# Design review: a minibinder against a DUF2442 domain-containing protein

The target was a DUF2442 domain-containing protein from unclassified Bacteroidota.

Target sequence: MKNIKIEGFWNIIPKIKKISFHIKGKIQVDFEDGRSIIIPLLYFPSIKKLNTKERKKWYLFGNGFSFEDSNEVFHIEQILGNFQKYKHETK

Starting binder: MSEKEIQKKILREILPYLEKALERAKKEGKTKLMLSDILRRLLSFIRQNPKFKAQQRKMVQLIAELFPDSQKEYTFDEIRQTIKKAIQ

All structures and binding outcomes here were predicted from modelled interfaces, not measured.

## 1. Ser70→Leu

Against the starting design, the first incumbent, Ser70→Leu likely tied on binding. The binder's loop serine only grazed target His75 and Glu77, whereas leucine packed against target Asn63 and His75. The closer packing brought no predicted benefit, and serine stayed.

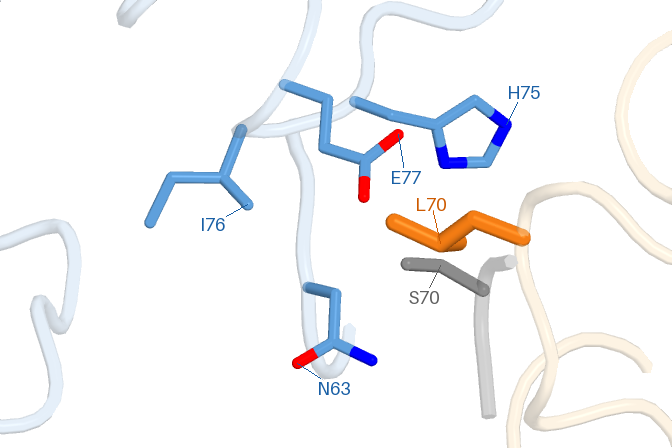
Binder Ser70→Leu beside target Asn63, His75 and Glu77, with the old side chain gray, the new one orange and target residues blue. Each close-up shows one of several predicted models, with close polar atoms joined by dashes; only those that persist from model to model count as bonds in the text.

## 2. Arg40→Val

The Arg40→Val candidate was predicted to bind about as well as the incumbent. Arginine on binder helix 2 lay against target Glu72, while the shorter valine only skimmed that area. A new hydrogen bond from binder Gln56 to the target's Ser70 backbone may have offset the loss. The edit was not kept.

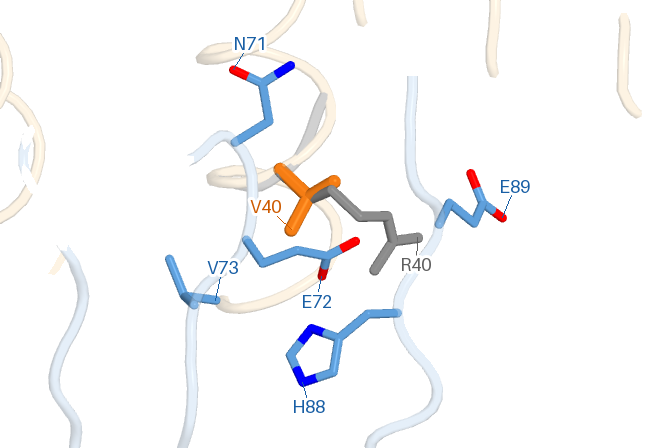
Arg40→Val near target Asn71, Glu72 and Glu89, with the old binder laid onto the new pose.

## 3. Lys85→Arg

With Lys85→Arg in the binder, predicted binding stayed put. This helix 4 edit preserved the positive charge, and neither side chain made a lasting contact with the target. The incumbent stood.

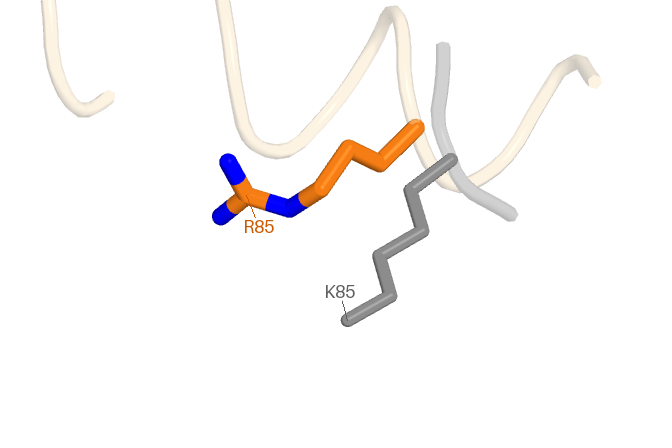
Binder Lys85→Arg, with no target residue close enough to draw.

## 4. Ala64→Thr

Against the incumbent, Ala64→Thr was a predicted tie on binding. Both side chains packed from helix 3 onto target Phe61. Binder Arg40 gained contact with target Asn71, but binder Gln56 lost its hydrogen bond to target Tyr59, and binder Gln61 let go of target Leu60 and Phe61. The larger threonine seemed to fit at some cost to its neighbours, and alanine stayed.

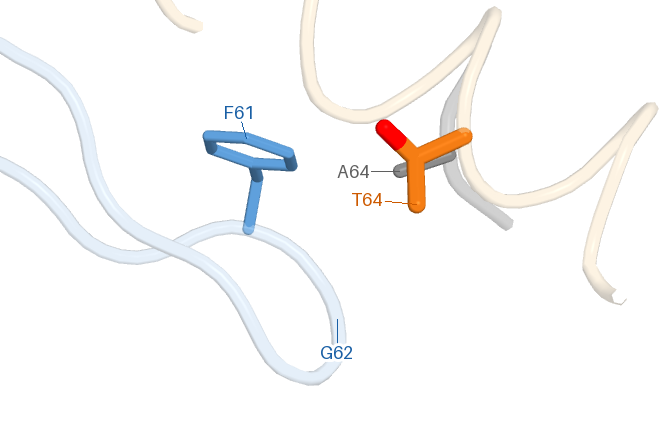
Binder Ala64→Thr beside target Phe61 and Gly62.

## 5. Leu43→Ala

The Leu43→Ala candidate was predicted to bind worse. Leucine on helix 2 had rested against target Asn71, and with alanine the binder could not be placed reliably. A lone methyl group was probably too short to preserve that packing. The edit was dropped.

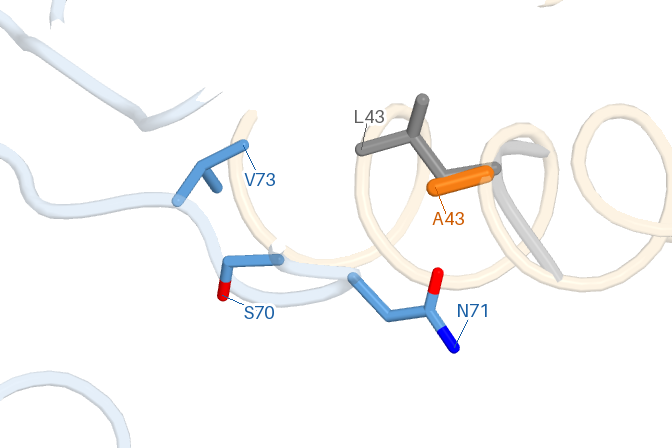
Leu43→Ala laid onto the incumbent's pose, near target Ser70, Asn71 and Val73.

## 6. Gln71→Arg

After Gln71→Arg, computed binding held about level. The binder's loop glutamine had packed against target Glu77 and hydrogen-bonded to it; arginine formed a salt bridge there instead. Trading one polar interaction for another apparently added little, so glutamine remained.

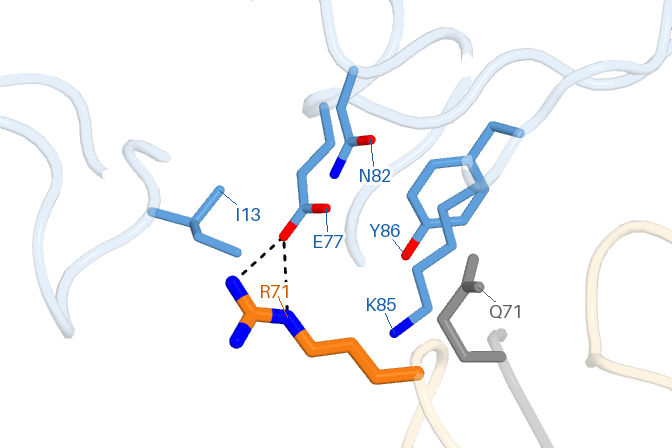
Binder Gln71→Arg near target Glu77, Lys85 and Tyr86.

## 7. Arg57→Asp

Against the incumbent, Arg57→Asp likely lost on binding by a wide margin. Arginine on helix 3 had hydrogen-bonded to the target's Trp58 backbone, packed against its Tyr59 and formed a salt bridge with its Glu68. The candidate gave no dependable binding geometry and was set aside. Short and negative, aspartate probably could not reach those partners and may have repelled Glu68.

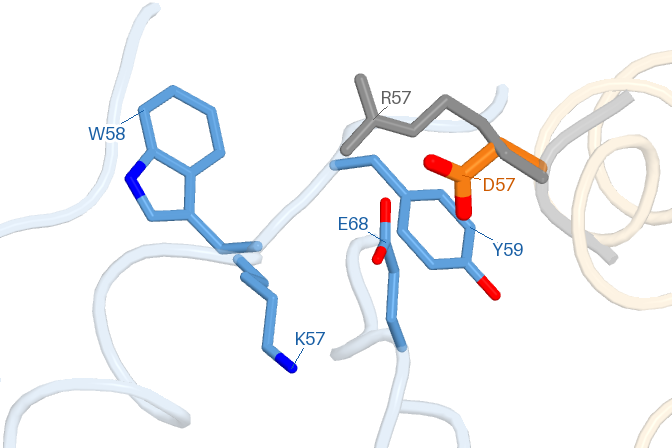
Arg57→Asp laid onto the incumbent's pose, near target Trp58, Tyr59 and Glu68.

## 8. Arg57→Tyr

The Arg57→Tyr candidate was expected to bind the target worse. Tyrosine preserved the packing against target Tyr59 but lost the backbone hydrogen bond to Trp58 and the salt bridge to Glu68. Packing alone seemed unable to replace those polar contacts, and arginine stayed.

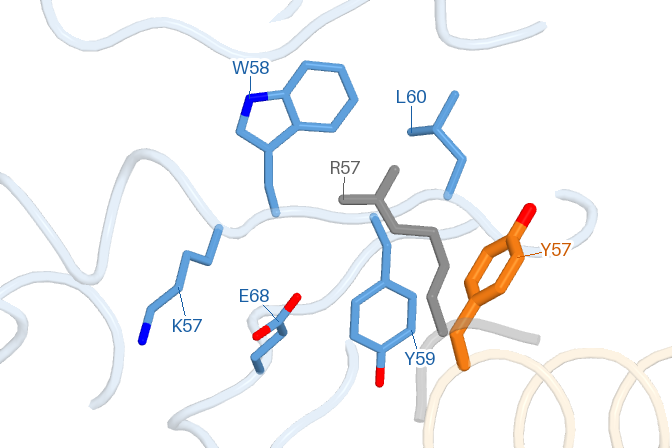
Binder Arg57→Tyr beside target Trp58, Tyr59 and Glu68.

## 9. Leu43→Phe

With Leu43→Phe, predicted binding went down. The ring reached target Val73 as well as Asn71, but the binder shifted. Binder Arg40 came off target Glu72 and binder Asp37 approached the like-charged target Glu89, although binder Ser70 gained a hydrogen bond to target Asn63. The ring may have been too bulky for the original fit, and it was not adopted.

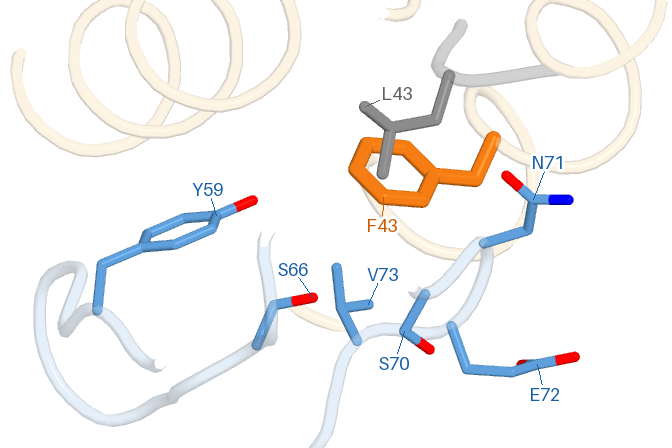
Binder Leu43→Phe near target Asn71, Glu72 and Val73.

## 10. Arg47→Ala

Against the incumbent, Arg47→Ala likely tied on binding. Arginine on helix 2 had hydrogen-bonded to target Asn71 and the Glu68 backbone while lying along target Asp69 to Asn71. Alanine merely brushed Asn71. Binder Gln56 traded its hydrogen bond with target Tyr59 for one with the target's Ser70 backbone, and binder Gln61 left target Phe61. The contacts did not explain why these losses cost so little. Arginine was retained.

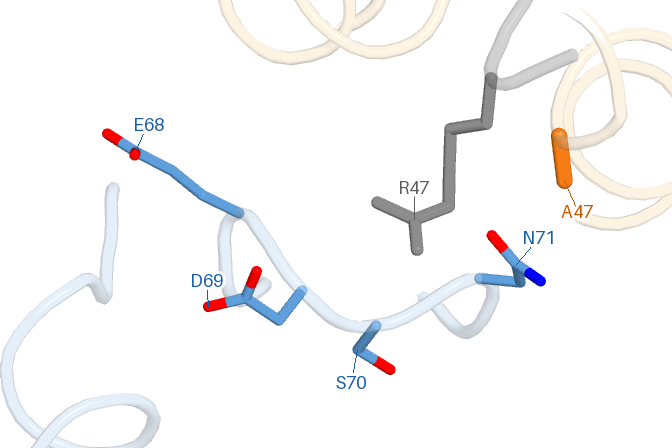
Binder Arg47→Ala beside target Glu68, Asp69, Ser70 and Asn71.

## 11. Leu43→Tyr

The Leu43→Tyr candidate was predicted to bind far worse. No trustworthy pose emerged to show what replaced leucine's contact with target Asn71. Tyrosine plausibly crowded the site, and its hydroxyl would be costly to bury without a partner. The incumbent held.

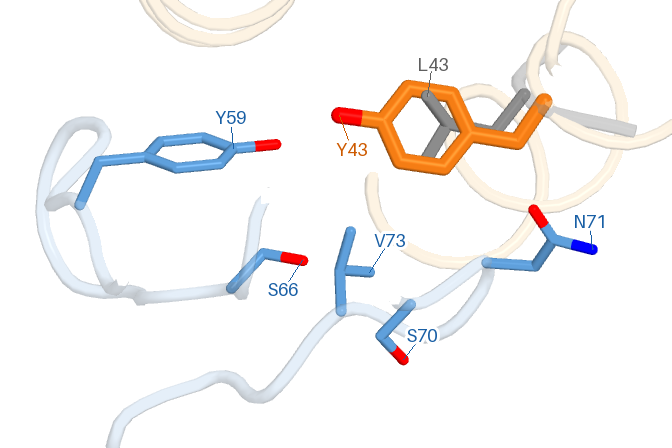
Leu43→Tyr laid onto the incumbent's pose, near target Tyr59, Asn71 and Val73.

## 12. Leu43→Gly

With Leu43→Gly, modelled binding fell sharply. The binder's placement became uncertain, so any explanation was tentative: glycine left no side chain to meet target Asn71, and its flexibility may have loosened helix 2. The edit was discarded.

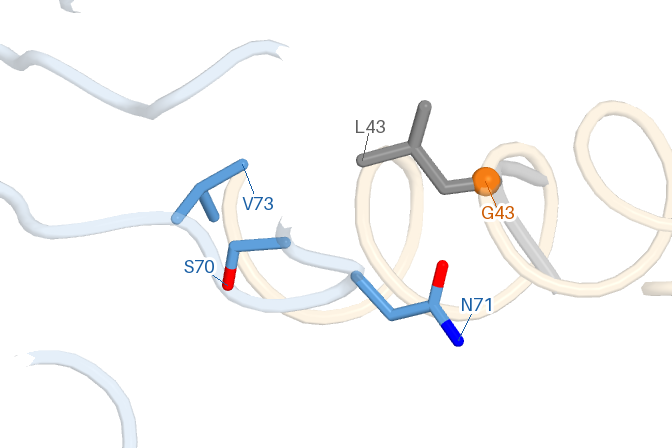
Leu43→Gly laid onto the incumbent's pose, near target Ser70, Asn71 and Val73.

## 13. Leu43→Ile

Against the incumbent, Leu43→Ile likely won on binding. Isoleucine kept the packing against target Asn71. Binder Gln56 gained a hydrogen bond to the backbone of target Ser70, while binder Arg47 stopped packing against that serine. Given the other edits here, the site appeared to suit an aliphatic side chain of leucine's size, with isoleucine's branching perhaps seating it better. This candidate became the incumbent.

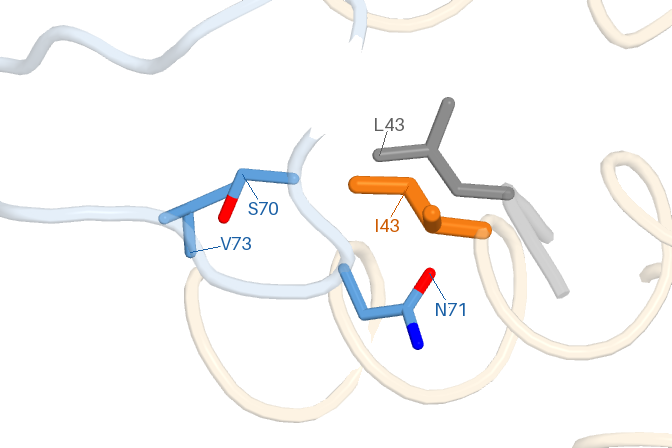
Binder Leu43→Ile beside target Ser70, Asn71 and Val73.

## 14. Ser36→Asn

The Ser36→Asn candidate was predicted to bind far better than the Ile43 incumbent. Serine on helix 2 had touched target His75; the longer asparagine instead lay against target Phe61 and Val73. Binder Met34 gained packing with target Lys87, as did binder Asp37 with target Glu89 despite their like charges. Binder Leu35 left target His75, and binder Ser70 lost its hydrogen bonding to target Tyr86. Fuller coverage of the hydrophobic Phe61 and Val73 patch may have outweighed those costs. The edit was carried forward alongside Ile43.

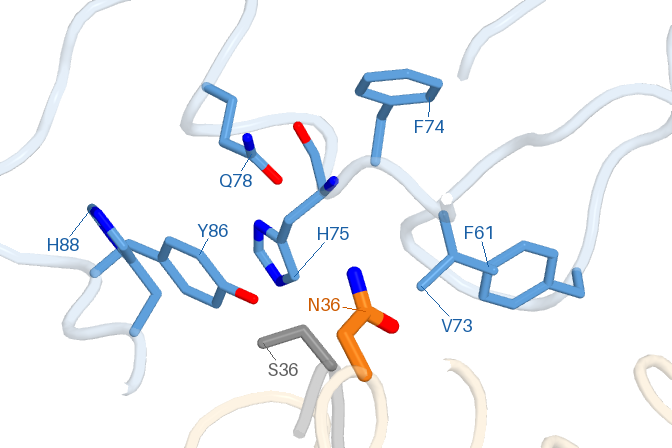
Binder Ser36→Asn near target Phe61, Val73 and His75.

## 15. Leu15→Lys

When Leu15→Lys was made in the new incumbent, predicted binding stayed about the same. Neither residue at this helix 1 position steadily engaged the target, which probably explained why the added charge mattered little. Leucine was kept.

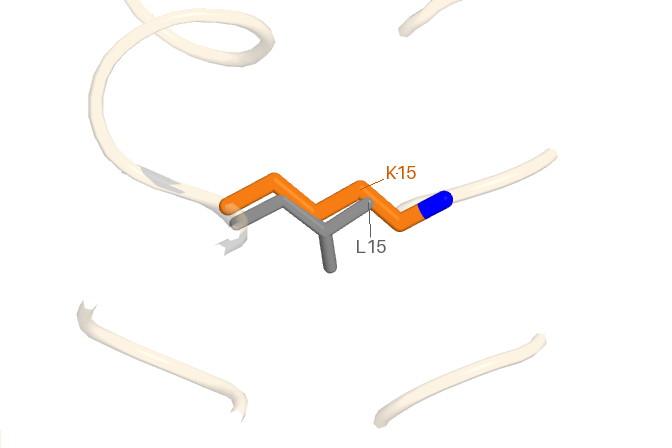
Binder Leu15→Lys, with no target residue near enough to show.

## 16. Arg57→Phe

Against the incumbent, Arg57→Phe lost heavily on predicted binding. Phenylalanine still leaned on target Tyr59 but could not form arginine's salt bridge with target Glu68. As with aspartate and tyrosine, the result suggested that positive charge mattered here. The edit was rejected.

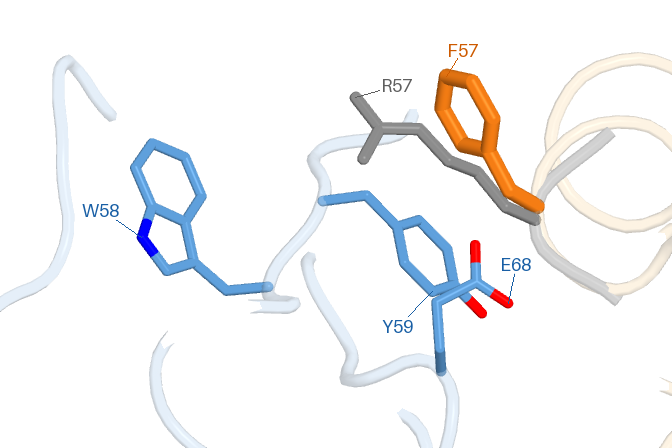
Binder Arg57→Phe beside target Trp58, Tyr59 and Glu68.

## 17. Gln56→His

The Gln56→His candidate was computed to bind worse. Glutamine on helix 3 had hydrogen-bonded to target Tyr59 and the backbones of target Phe67 and Ser70. Histidine kept the Tyr59 bond but exchanged the others for packing and a backbone hydrogen bond at target Glu68. Binder Arg57 also regained its bond to the target's Trp58 backbone. The rigid ring probably matched this stretch of backbone less well than the flexible glutamine, which stayed.

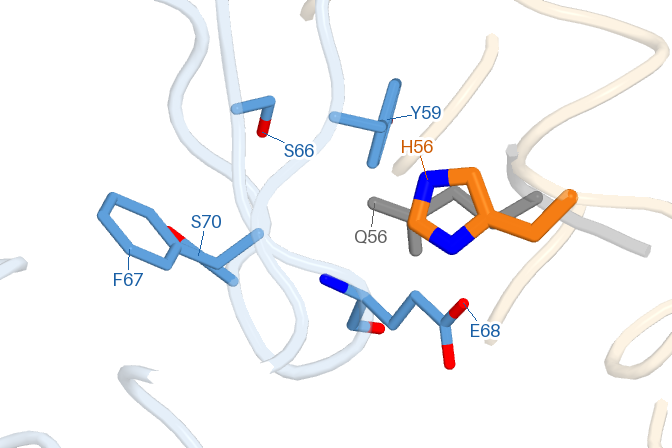
Binder Gln56→His near target Tyr59, Phe67, Glu68 and Ser70.

## The resulting design

The best design carried Leu43→Ile and Ser36→Asn. It was predicted to bind far better than the start, with a confidently modelled interface.

Final binder: MSEKEIQKKILREILPYLEKALERAKKEGKTKLMLNDILRRLISFIRQNPKFKAQQRKMVQLIAELFPDSQKEYTFDEIRQTIKKAIQ

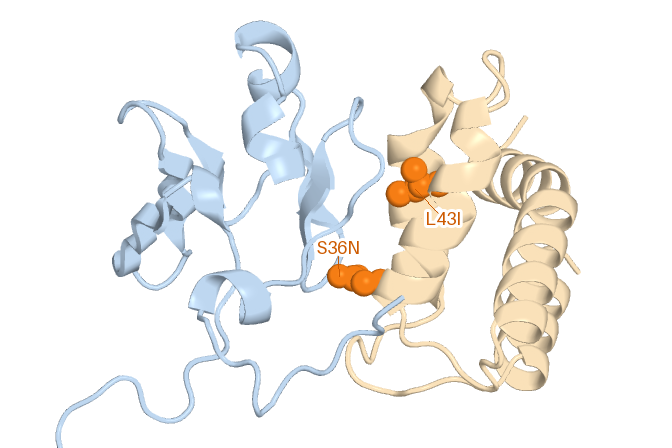
The whole final complex, with the target pale blue, the binder pale orange and the edited Asn36 and Ile43 side chains as orange spheres.

## What the predictions favored

On binder helix 2, the predictions favored asparagine at 36, against target Phe61 and Val73, and a medium-sized aliphatic residue at 43, preferably isoleucine, against target Asn71. On helix 3, they favored glutamine at 56 for hydrogen bonding, and arginine at 57 to pack against target Tyr59 while pairing with target Glu68.

Binder Leu39, Val60 and Ala64 supplied nonpolar packing around target Phe61, though Leu39 and Val60 were never varied. The edits tried at binder positions 15, 40, 47, 64, 70, 71 and 85 were roughly neutral. Arg40, however, was tested before it formed the final design's salt bridges to target Glu72 and Glu89.

The binder residues to avoid, on these predictions, were glycine, alanine or aromatics at 43, histidine at 56, and acidic or aromatic side chains at 57.